# A nanobody against a MerR-type helix-turn-helix domain

How do you cover a surface where oily and charged side chains sit side by side? Burying the oily ones is favorable, but a charge stripped of its water needs a new partner. That was the problem posed by a mostly helical site on an HTH MerR-type domain-containing protein from Microbacteriaceae.

Here is the target: MRIGEVSRRSGVSARSLRYYEQLGLISSERESNGYRRYDDVAVERAIVIQLLFGMDFPREIVTSVLACTGDAPAEAHDALAEQLTRVREDLSARIATLTATRRSIDEFLAERAA

And here is the starting nanobody: EVQLVESGGGLVQAGESLRLSCAASGSISGYLLMGWYRQPPGKQREGVAAIFLGINTRYAESVKGRFAISKANAKNTVYLQMNSLRPEDTAVYYCKVWTGSASYWGQGTQVTVSS

Co-folded model of the target and the binder:
Amino acid sequence: MRIGEVSRRSGVSARSLRYYEQLGLISSERESNGYRRYDDVAVERAIVIQLLFGMDFPREIVTSVLACTGDAPAEAHDALAEQLTRVREDLSARIATLTATRRSIDEFLAERAA
Amino acid sequence: EVQLVESGGGLVQAGESLRLSCAASGSISGYLLMGWYRQPPGKQREGVAAIFLGINTRYAESVKGRFAISKANAKNTVYLQMNSLRPEDTAVYYCKVWTGSASYWGQGTQVTVSS
Repeated sequence: MRIGEVSRRSGVSARSLRYYEQLGLISSERESNGYRRYDDVAVERAIVIQLLFGMDFPREIVTSVLACTGDAPAEAHDALAEQLTRVREDLSARIATLTATRRSIDEFLAERAA
Repeated sequence: EVQLVESGGGLVQAGESLRLSCAASGSISGYLLMGWYRQPPGKQREGVAAIFLGINTRYAESVKGRFAISKANAKNTVYLQMNSLRPEDTAVYYCKVWTGSASYWGQGTQVTVSS
């Protein structure tokens, strides 16, 4: 399928799809007429890539998630689990910071109301 | 390797409901995609519904509002609730999982909707 159909079916802009291809996260083949053709998994892959970037995962993690599997060898599972544990810890720290900020705002607003 | 077993297909009349189940041989919590595809008679296989990253659901336009995909991680099972079935929904329904580097397909279950 062409990039326009991949974009329509995935909800990912054509600009983002070209960026993902530049990063090596999706692939295409050139047809005899010079146009790029994407395989059926390109739509699914594009959706996952966009979701991972939307979760603020760095590019290295996005690549690792796409390369690893739930049924991959134990070594690959362990490596991905370590990376995801670090992401979980970072997210937990960010949640704690945002929670503290919200509490500070609540205290400020309560003081003004008093 | 992941083995997938679908069940719940059958013959129903238009307007009725069916619930398809897909039991996986292992934990589904780490899969990038769990979904349902269908192949109508004489047509190419098409996507129906999918769960991405365990939380994001997507549906084909022709089934939005009628079908619902869900999962039960404790049972390693993905479901497709199909309501208000139409003759156009007649197809072999396949379960698929994508682990990031490999996809695995079930053998399929026939759904036939008579008018």

Residues are numbered sequentially along each chain, without an antibody numbering scheme. Nothing was measured in a lab, so every structure and every outcome was computed. The starting nanobody could not be placed on the target with confidence.

## CDR1 and the acidic patch

Introduced into this binder, serine in place of Leu33 was a predicted improvement for binding. A credible complex appeared, with the new CDR1 serine hydrogen-bonded to the target's Glu44. A small hydroxyl presumably suited a carboxylate neighbor better than a bulky hydrocarbon had. This became the best design so far.

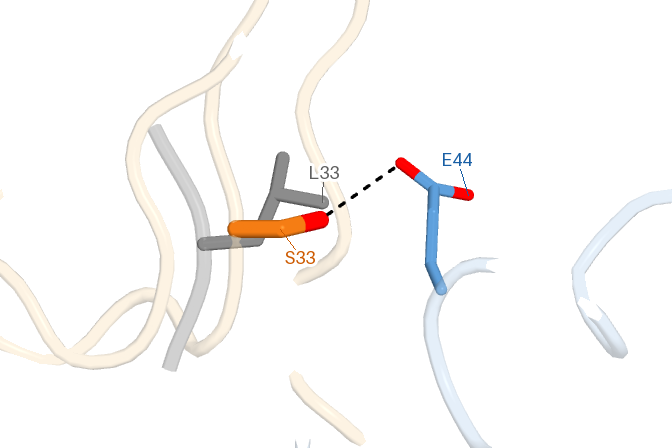
Serine in place of Leu33 by the target's Glu44, with the old side chain gray, the new one orange and the target's residues blue. The close-ups each come from a single predicted structure, whose polar contacts are dashed; a bond that most other predictions lack is treated as absent in the text.

Due to aspartate in place of Ser33, asparagine in place of Phe52, leucine in place of Thr99 and alanine in place of Gly100, the predicted interaction was badly undermined. No reliable pose remained. The binder's Phe52 had rested on the target's Glu44, Ile47 and Leu51. Losing that ring, or bringing an acid up to Glu44, could explain the result, though neither was tested alone.

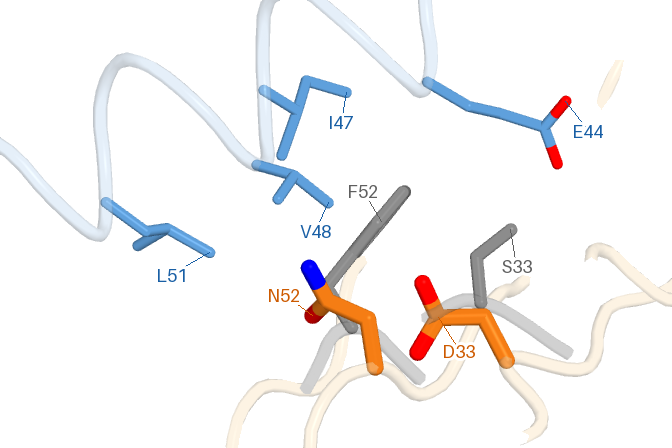
Asparagine in place of Phe52 and aspartate in place of Ser33, laid onto the earlier pose by the target's Glu44, Ile47, Val48 and Leu51.

## CDR2 and the nonpolar patch

With glutamate in place of Leu53, predicted affinity fell far below the best design so far. This CDR2 leucine had nestled against the target's Val48, Leu51 and Leu52, and the variant could not be docked convincingly. A carboxylate there would probably give up water and get nothing back.

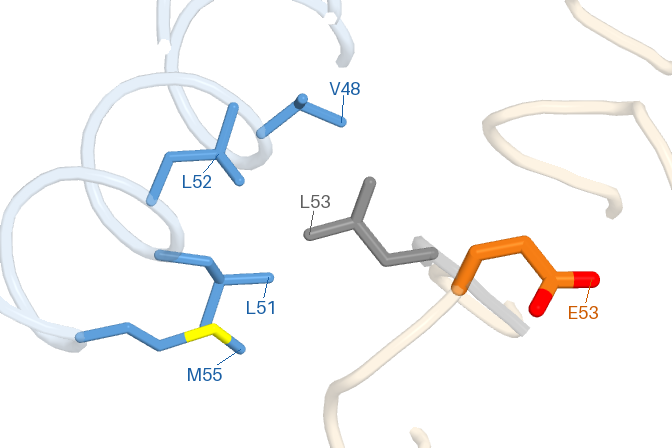
Glutamate in place of Leu53, laid onto the earlier pose by the target's Val48, Leu51, Leu52 and Met55.

Glutamate in place of Leu53, phenylalanine in place of Asn56, lysine in place of Arg58 and phenylalanine in place of Thr99 were together a major predicted setback. The binder's Asn56 had leaned on the target's Leu51, and its Arg58 had bonded to the backbone of the target's Ser10. The pose dissolved, but the glutamate had done that alone, so we learned little about the others.

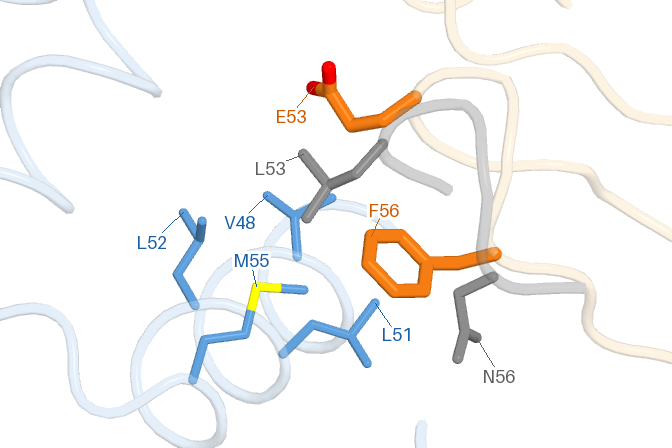
Glutamate in place of Leu53 and phenylalanine in place of Asn56, laid onto the earlier pose by the target's Val48, Leu51, Leu52 and Met55.

## CDR3 and the charged helix face

Due to isoleucine in place of Trp98, the modelled interaction was undermined. The CDR3 tryptophan had covered the target's Val41, Glu44, Arg45 and Val48, whereas isoleucine reached only the first two. The binder's Leu32 picked up Arg45 and Val48, and its Gly100 backbone bonded to Arg45. Apparently that did not repay the losses, which included the Ser33 hydrogen bond and the packing of the binder's Phe52 and Leu53 on the target's Leu51.

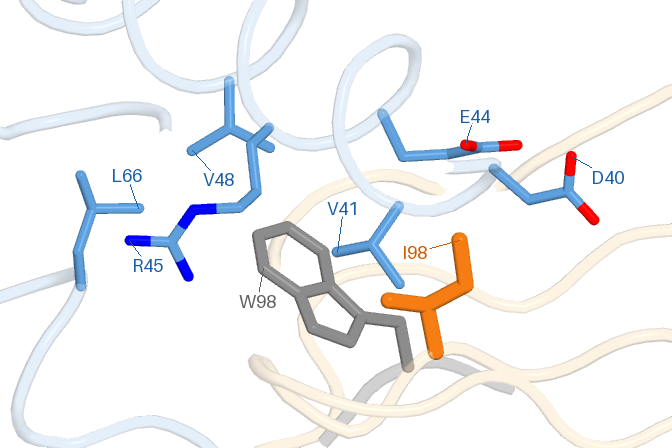
Isoleucine in place of Trp98, with the target's Val41, Glu44, Arg45 and Val48.

Asparagine in place of Lys96 brought a steep decline in predicted affinity. The lysine had formed a salt bridge with the target's Glu44, and without it the placement became uncertain. Asparagine is shorter and neutral, so the likely lesson was that this acid needed a positive partner within reach.

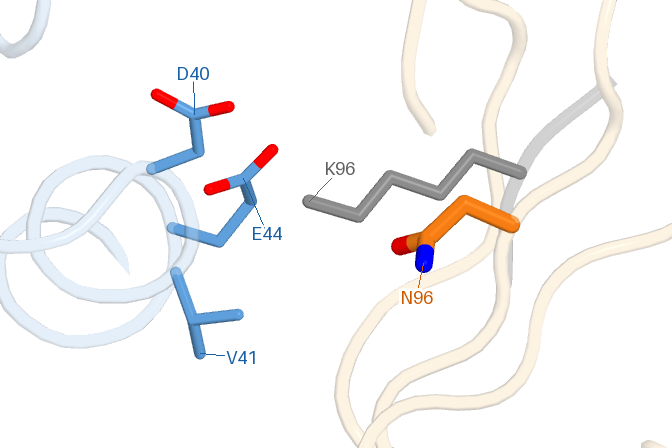
Asparagine in place of Lys96, with the target's Asp40, Val41 and Glu44.

Introduced together, isoleucine in place of Ser33, asparagine in place of Arg58, leucine in place of Trp98 and isoleucine in place of Ser101 were a severe setback for predicted binding. No dependable complex emerged. The variant removed the side chains that had bonded to the target's Glu44 and Ser10, and shrank the one over Val41 and Val48. Any of these might have mattered.

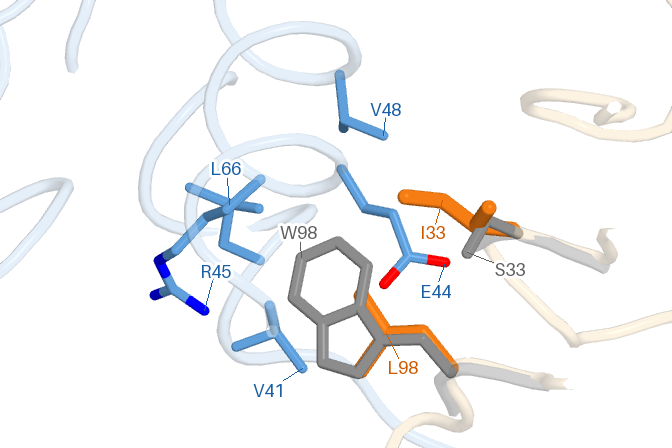
Leucine in place of Trp98 and isoleucine in place of Ser33, laid onto the earlier pose by the target's Val41, Glu44, Arg45 and Val48.

Due to phenylalanine in place of Ile55, tyrosine in place of Asn56, isoleucine in place of Trp98 and asparagine in place of Ser101, the predicted interaction was reinforced. The binder's Tyr56 lay on the target's Leu51, which Phe55 grazed. Asn101 hydrogen-bonded to the target's Arg45, where the serine had only brushed Thr69 and Asp71. The binder's Gly30 gained a backbone bond to the target's Gly70, and its Leu32 settled onto Glu44 and Arg45.

Notice that Ile98 had hurt on its own, and the same losses at the binder's Ser33, Phe52 and Leu53 recurred here. Its companions presumably compensated, although none could be credited individually. All four were carried forward in the best design so far.

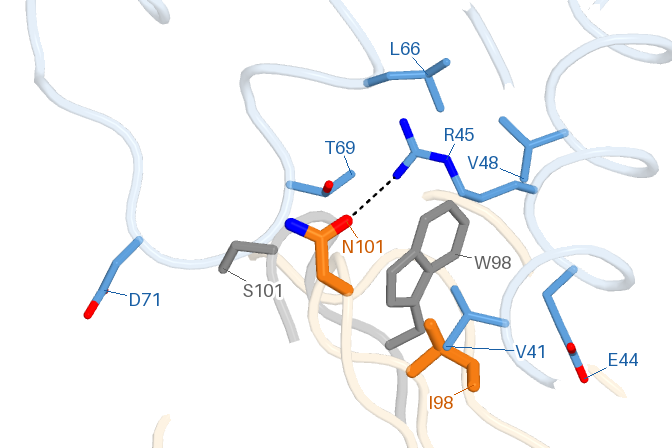
Isoleucine in place of Trp98 and asparagine in place of Ser101, with the target's Val41, Glu44, Arg45, Thr69 and Asp71.

## Across the helices and the adjoining loop

With alanine in place of Gly30, phenylalanine in place of Leu32, glycine in place of Phe52 and glutamate in place of Gly100, predicted affinity dropped sharply. The binder's Leu32 had fitted among the target's Glu44, Arg45, Val48 and Thr69, and its Phe52 had covered Glu44, Ile47 and Val48. Crowding one spot while emptying the other may explain why no firm pose survived.

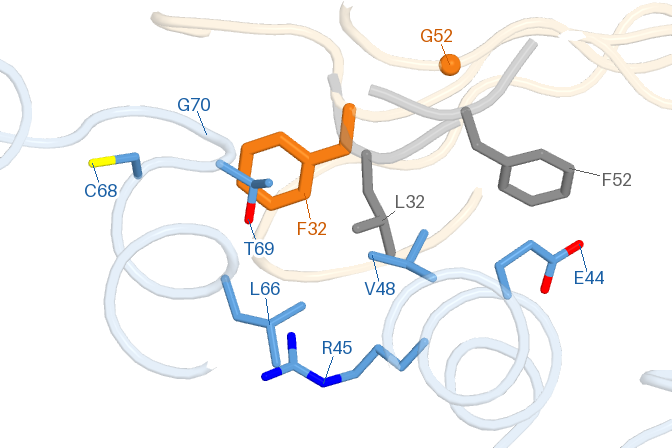
Phenylalanine in place of Leu32 and glycine in place of Phe52, laid onto the earlier pose by the target's Glu44, Arg45, Val48 and Thr69.

Alanine in place of Leu53, isoleucine in place of Phe55, leucine in place of Tyr56 and valine in place of Arg58 were a large setback for modelled binding. This time there was a pose to inspect. The binder's Leu56 spread over the target's Leu51, Leu52 and Met55, but Ala53 scarcely reached Val48 and Val65. Valine gave up the arginine's bond to the target's Ser10, and the Lys96 salt bridge to Glu44 and the Asn101 bond to Arg45 also vanished. Extra nonpolar contact at one position seemed a poor exchange for all that.

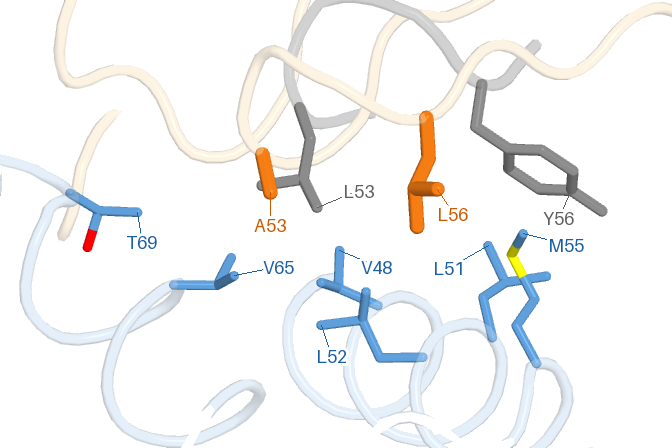
Alanine in place of Leu53 and leucine in place of Tyr56, with the target's Val48, Leu51, Leu52, Met55 and Val65.

Due to serine in place of Phe52, asparagine in place of Ile98, serine in place of Thr99 and lysine in place of Ser103, the computed interaction was greatly weakened, leaving no trustworthy pose. Two nonpolar side chains that had covered the target's Val41, Ile47 and Val48 became polar, a plausible cause. The serine that had bonded to the target's Asp40 was gone too.

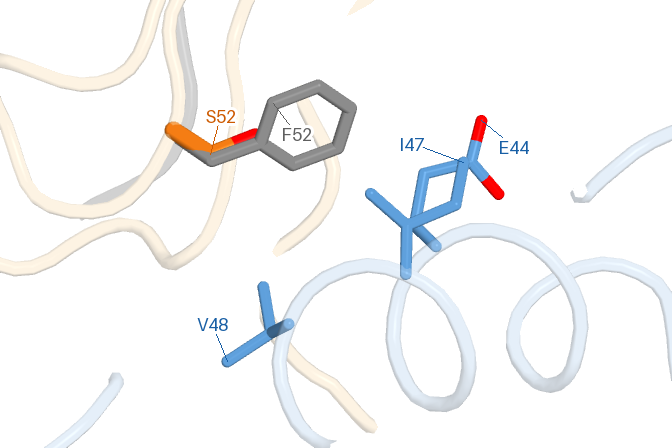
Serine in place of Phe52, laid onto the earlier pose by the target's Glu44, Ile47 and Val48.

Phenylalanine in place of Arg58 sent predicted affinity far below the best design so far. Arginine had done two jobs, lying along the target's Ile47 and hydrogen-bonding to the backbone of its Ser10. A phenyl ring can pack but cannot donate that bond, which may be why the complex lost its definition.

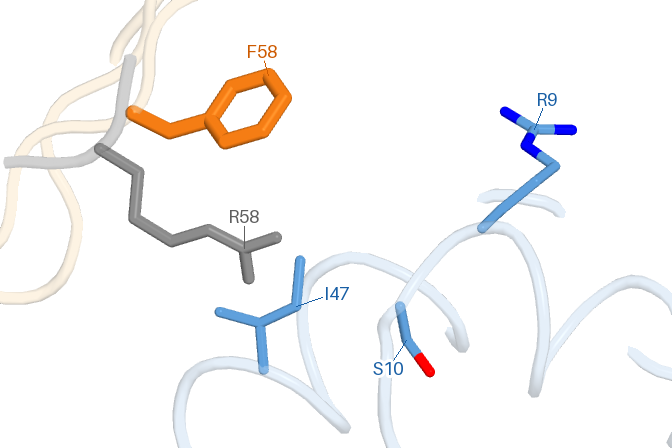
Phenylalanine in place of Arg58, with the target's Arg9, Ser10 and Ile47.

Introduced as a set, methionine in place of Phe52, tyrosine in place of Leu53, valine in place of Thr99 and aspartate in place of Gly100 were a heavy predicted setback. The binder no longer settled anywhere convincing. Both CDR2 side chains on the target's Val48 had changed shape, and a charge had arrived beside its Thr69 and Gly70. These effects could not be separated.

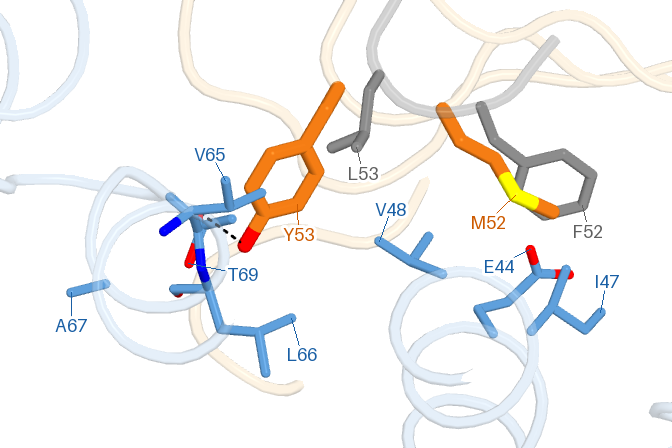
Tyrosine in place of Leu53 and methionine in place of Phe52, with the target's Glu44, Ile47, Val48 and Val65.

Due to asparagine in place of Leu32, methionine in place of Tyr56, serine in place of Thr99 and lysine in place of Ser103, the predicted interaction was deeply undermined. Again the pose was unresolved. Asparagine is close to leucine in size but polar, so it may have been a poor cover for the target's Val48. The ring on the target's Leu51 and the hydroxyl by its Asp40 were also removed.

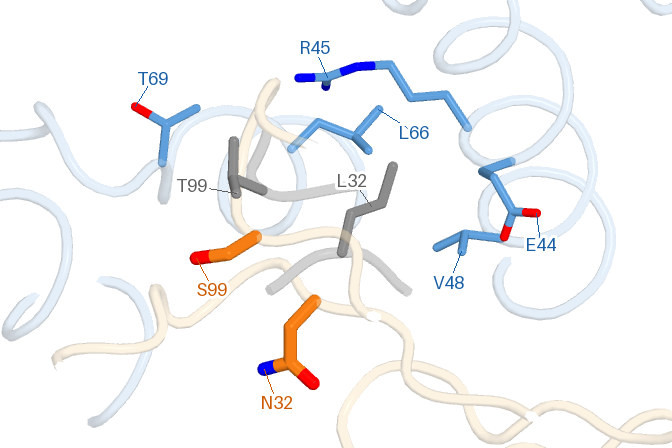
Asparagine in place of Leu32 and serine in place of Thr99, with the target's Glu44, Arg45, Val48 and Thr69.

With alanine in place of Gly30, aspartate in place of Phe55, lysine in place of Tyr56 and serine in place of Asn101, expected affinity declined steeply, and no clear placement was found. Charges replaced both rings near the target's Leu51, which probably suited it badly. The variant also removed the amide bonded to the target's Arg45 and altered the glycine bonded to its Gly70.

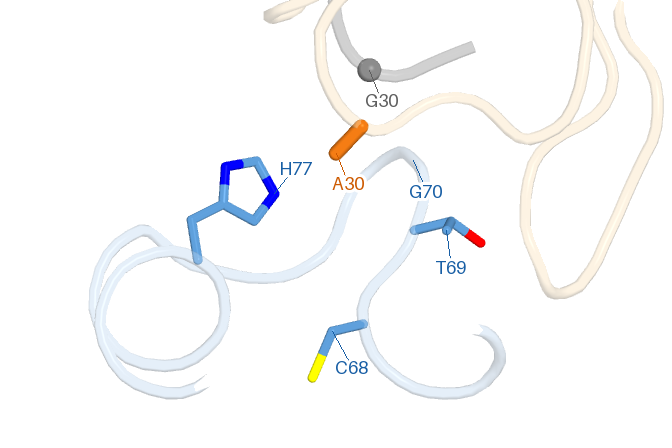
Alanine in place of Gly30, with the target's Cys68, Thr69 and Gly70.

Arginine in place of Gly30, tryptophan in place of Phe52, tyrosine in place of Phe55 and proline in place of Gly100 were a serious setback for predicted binding. With no sound pose, the cause stayed open. Tryptophan may have been too large against the target's Ile47 and Val48, or the loops may have needed their flexible glycines near the target's Gly70.

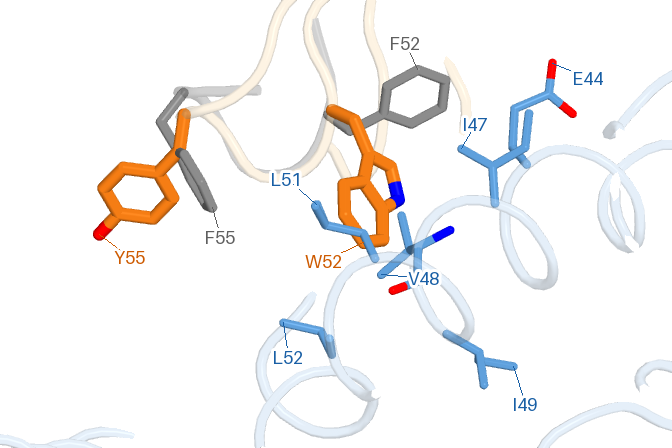
Tryptophan in place of Phe52 and tyrosine in place of Phe55, laid onto the earlier pose by the target's Glu44, Ile47, Val48 and Leu51.

## The CDR3 backbone and the target's loop

Due to serine in place of Thr99, the modelled interaction was reinforced. The backbone bonds from the binder's positions 99 and 30 to the target's Gly70 disappeared. Instead, the binder's Gly100 made a backbone bond with the target's Thr69, and Phe55 packed more fully on the target's Leu51. Shedding a methyl group perhaps let the loop reseat, though the contacts did not fully explain the gain. This serine had appeared in two poorly performing combinations, yet alone it gave the best design so far.

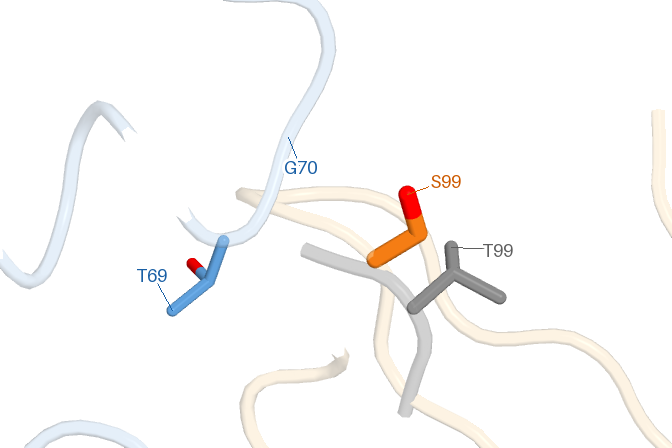
Serine in place of Thr99, with the target's Thr69 and Gly70.

## CDR2 between the target's valines

With isoleucine in place of Leu53, predicted affinity declined from the best design so far. Leucine had touched the target's Val48, Leu52 and Val65. Its isomer traded Val65 for Leu51, and the binder's Ser33 lost contact with the target's Glu44. Both side chains are equally nonpolar, so the position of the branch seemed to matter.

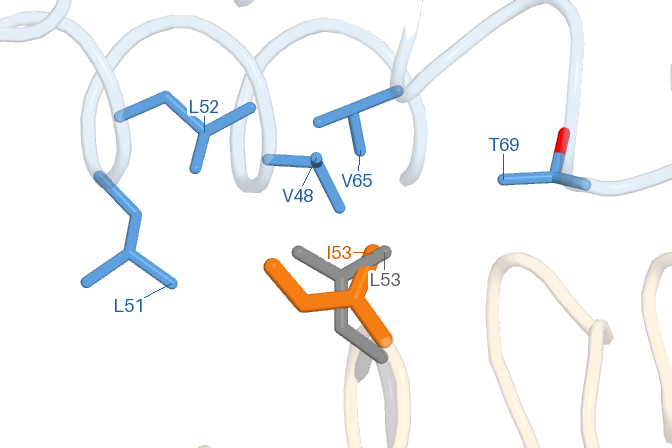
Isoleucine in place of Leu53, with the target's Val48, Leu51, Leu52 and Val65.

Introduced into this binder, tyrosine in place of Leu53 was a large predicted setback. The ring lay against the target's Val65 and Thr69, abandoning Val48 and Leu52, and the binder's Ser33 again left Glu44. Tyrosine was probably too long for the space leucine had filled.

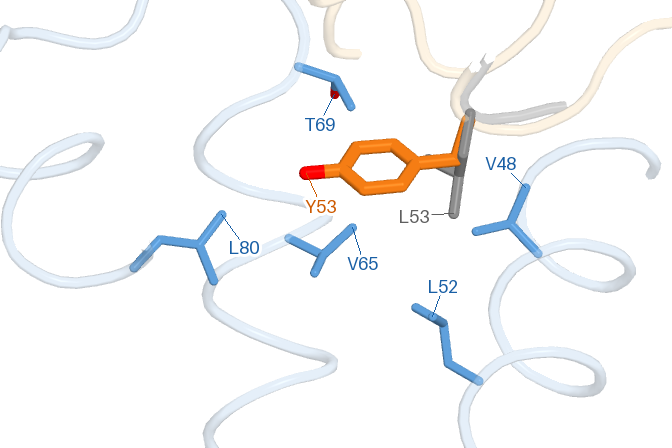
Tyrosine in place of Leu53, with the target's Val48, Leu52, Val65 and Thr69.

## The whole interface

The best design overall carried the mutations to Ser33, Phe55, Tyr56, Ile98, Ser99 and Asn101. It had a confidently modelled interface and was predicted to bind far better than the start.

Here is its sequence: EVQLVESGGGLVQAGESLRLSCAASGSISGYLSMGWYRQPPGKQREGVAAIFLGFYTRYAESVKGRFAISKANAKNTVYLQMNSLRPEDTAVYYCKVISGNASYWGQGTQVTVSS

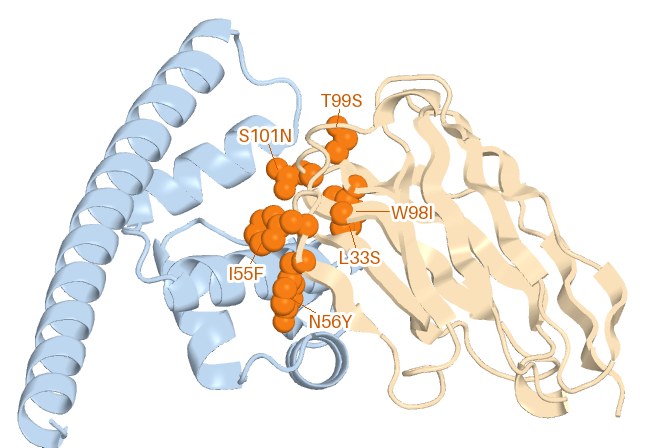
The final complex, with the target pale blue, the binder pale orange and the side chains that differ from the start as orange spheres.

So what did this target want? On its nonpolar patch, the predictions favored a close fit: the binder's Leu53 among the target's Val48, Leu52 and Val65, with Leu32 and Phe52 also covering Val48. The binder's Phe55 and Tyr56 on Leu51, and Ile98 on Val41, completed the cover, although those three were supported only as part of a combination.

Around that patch, the predictions favored specific polar partners. The binder's Lys96 supplied a positive charge for the target's Asp40 and Glu44, and the framework's Tyr37 hydrogen-bonded to Glu44. The long Arg58 reached the target's Ser10 backbone, while Asn101 and the Gly100 backbone met its Arg45. Small serines were preferred at binder positions 33 and 99, even though Ser33 did not keep its original hydrogen bond.

The predictions argued most clearly against trading away Lys96 or Arg58, and against a charged, bulkier or differently branched side chain at position 53. Every variant that replaced the binder's Leu32, Phe52, Gly30 or Gly100 also fared badly, but always alongside other mutations, so keeping those was a more tentative preference.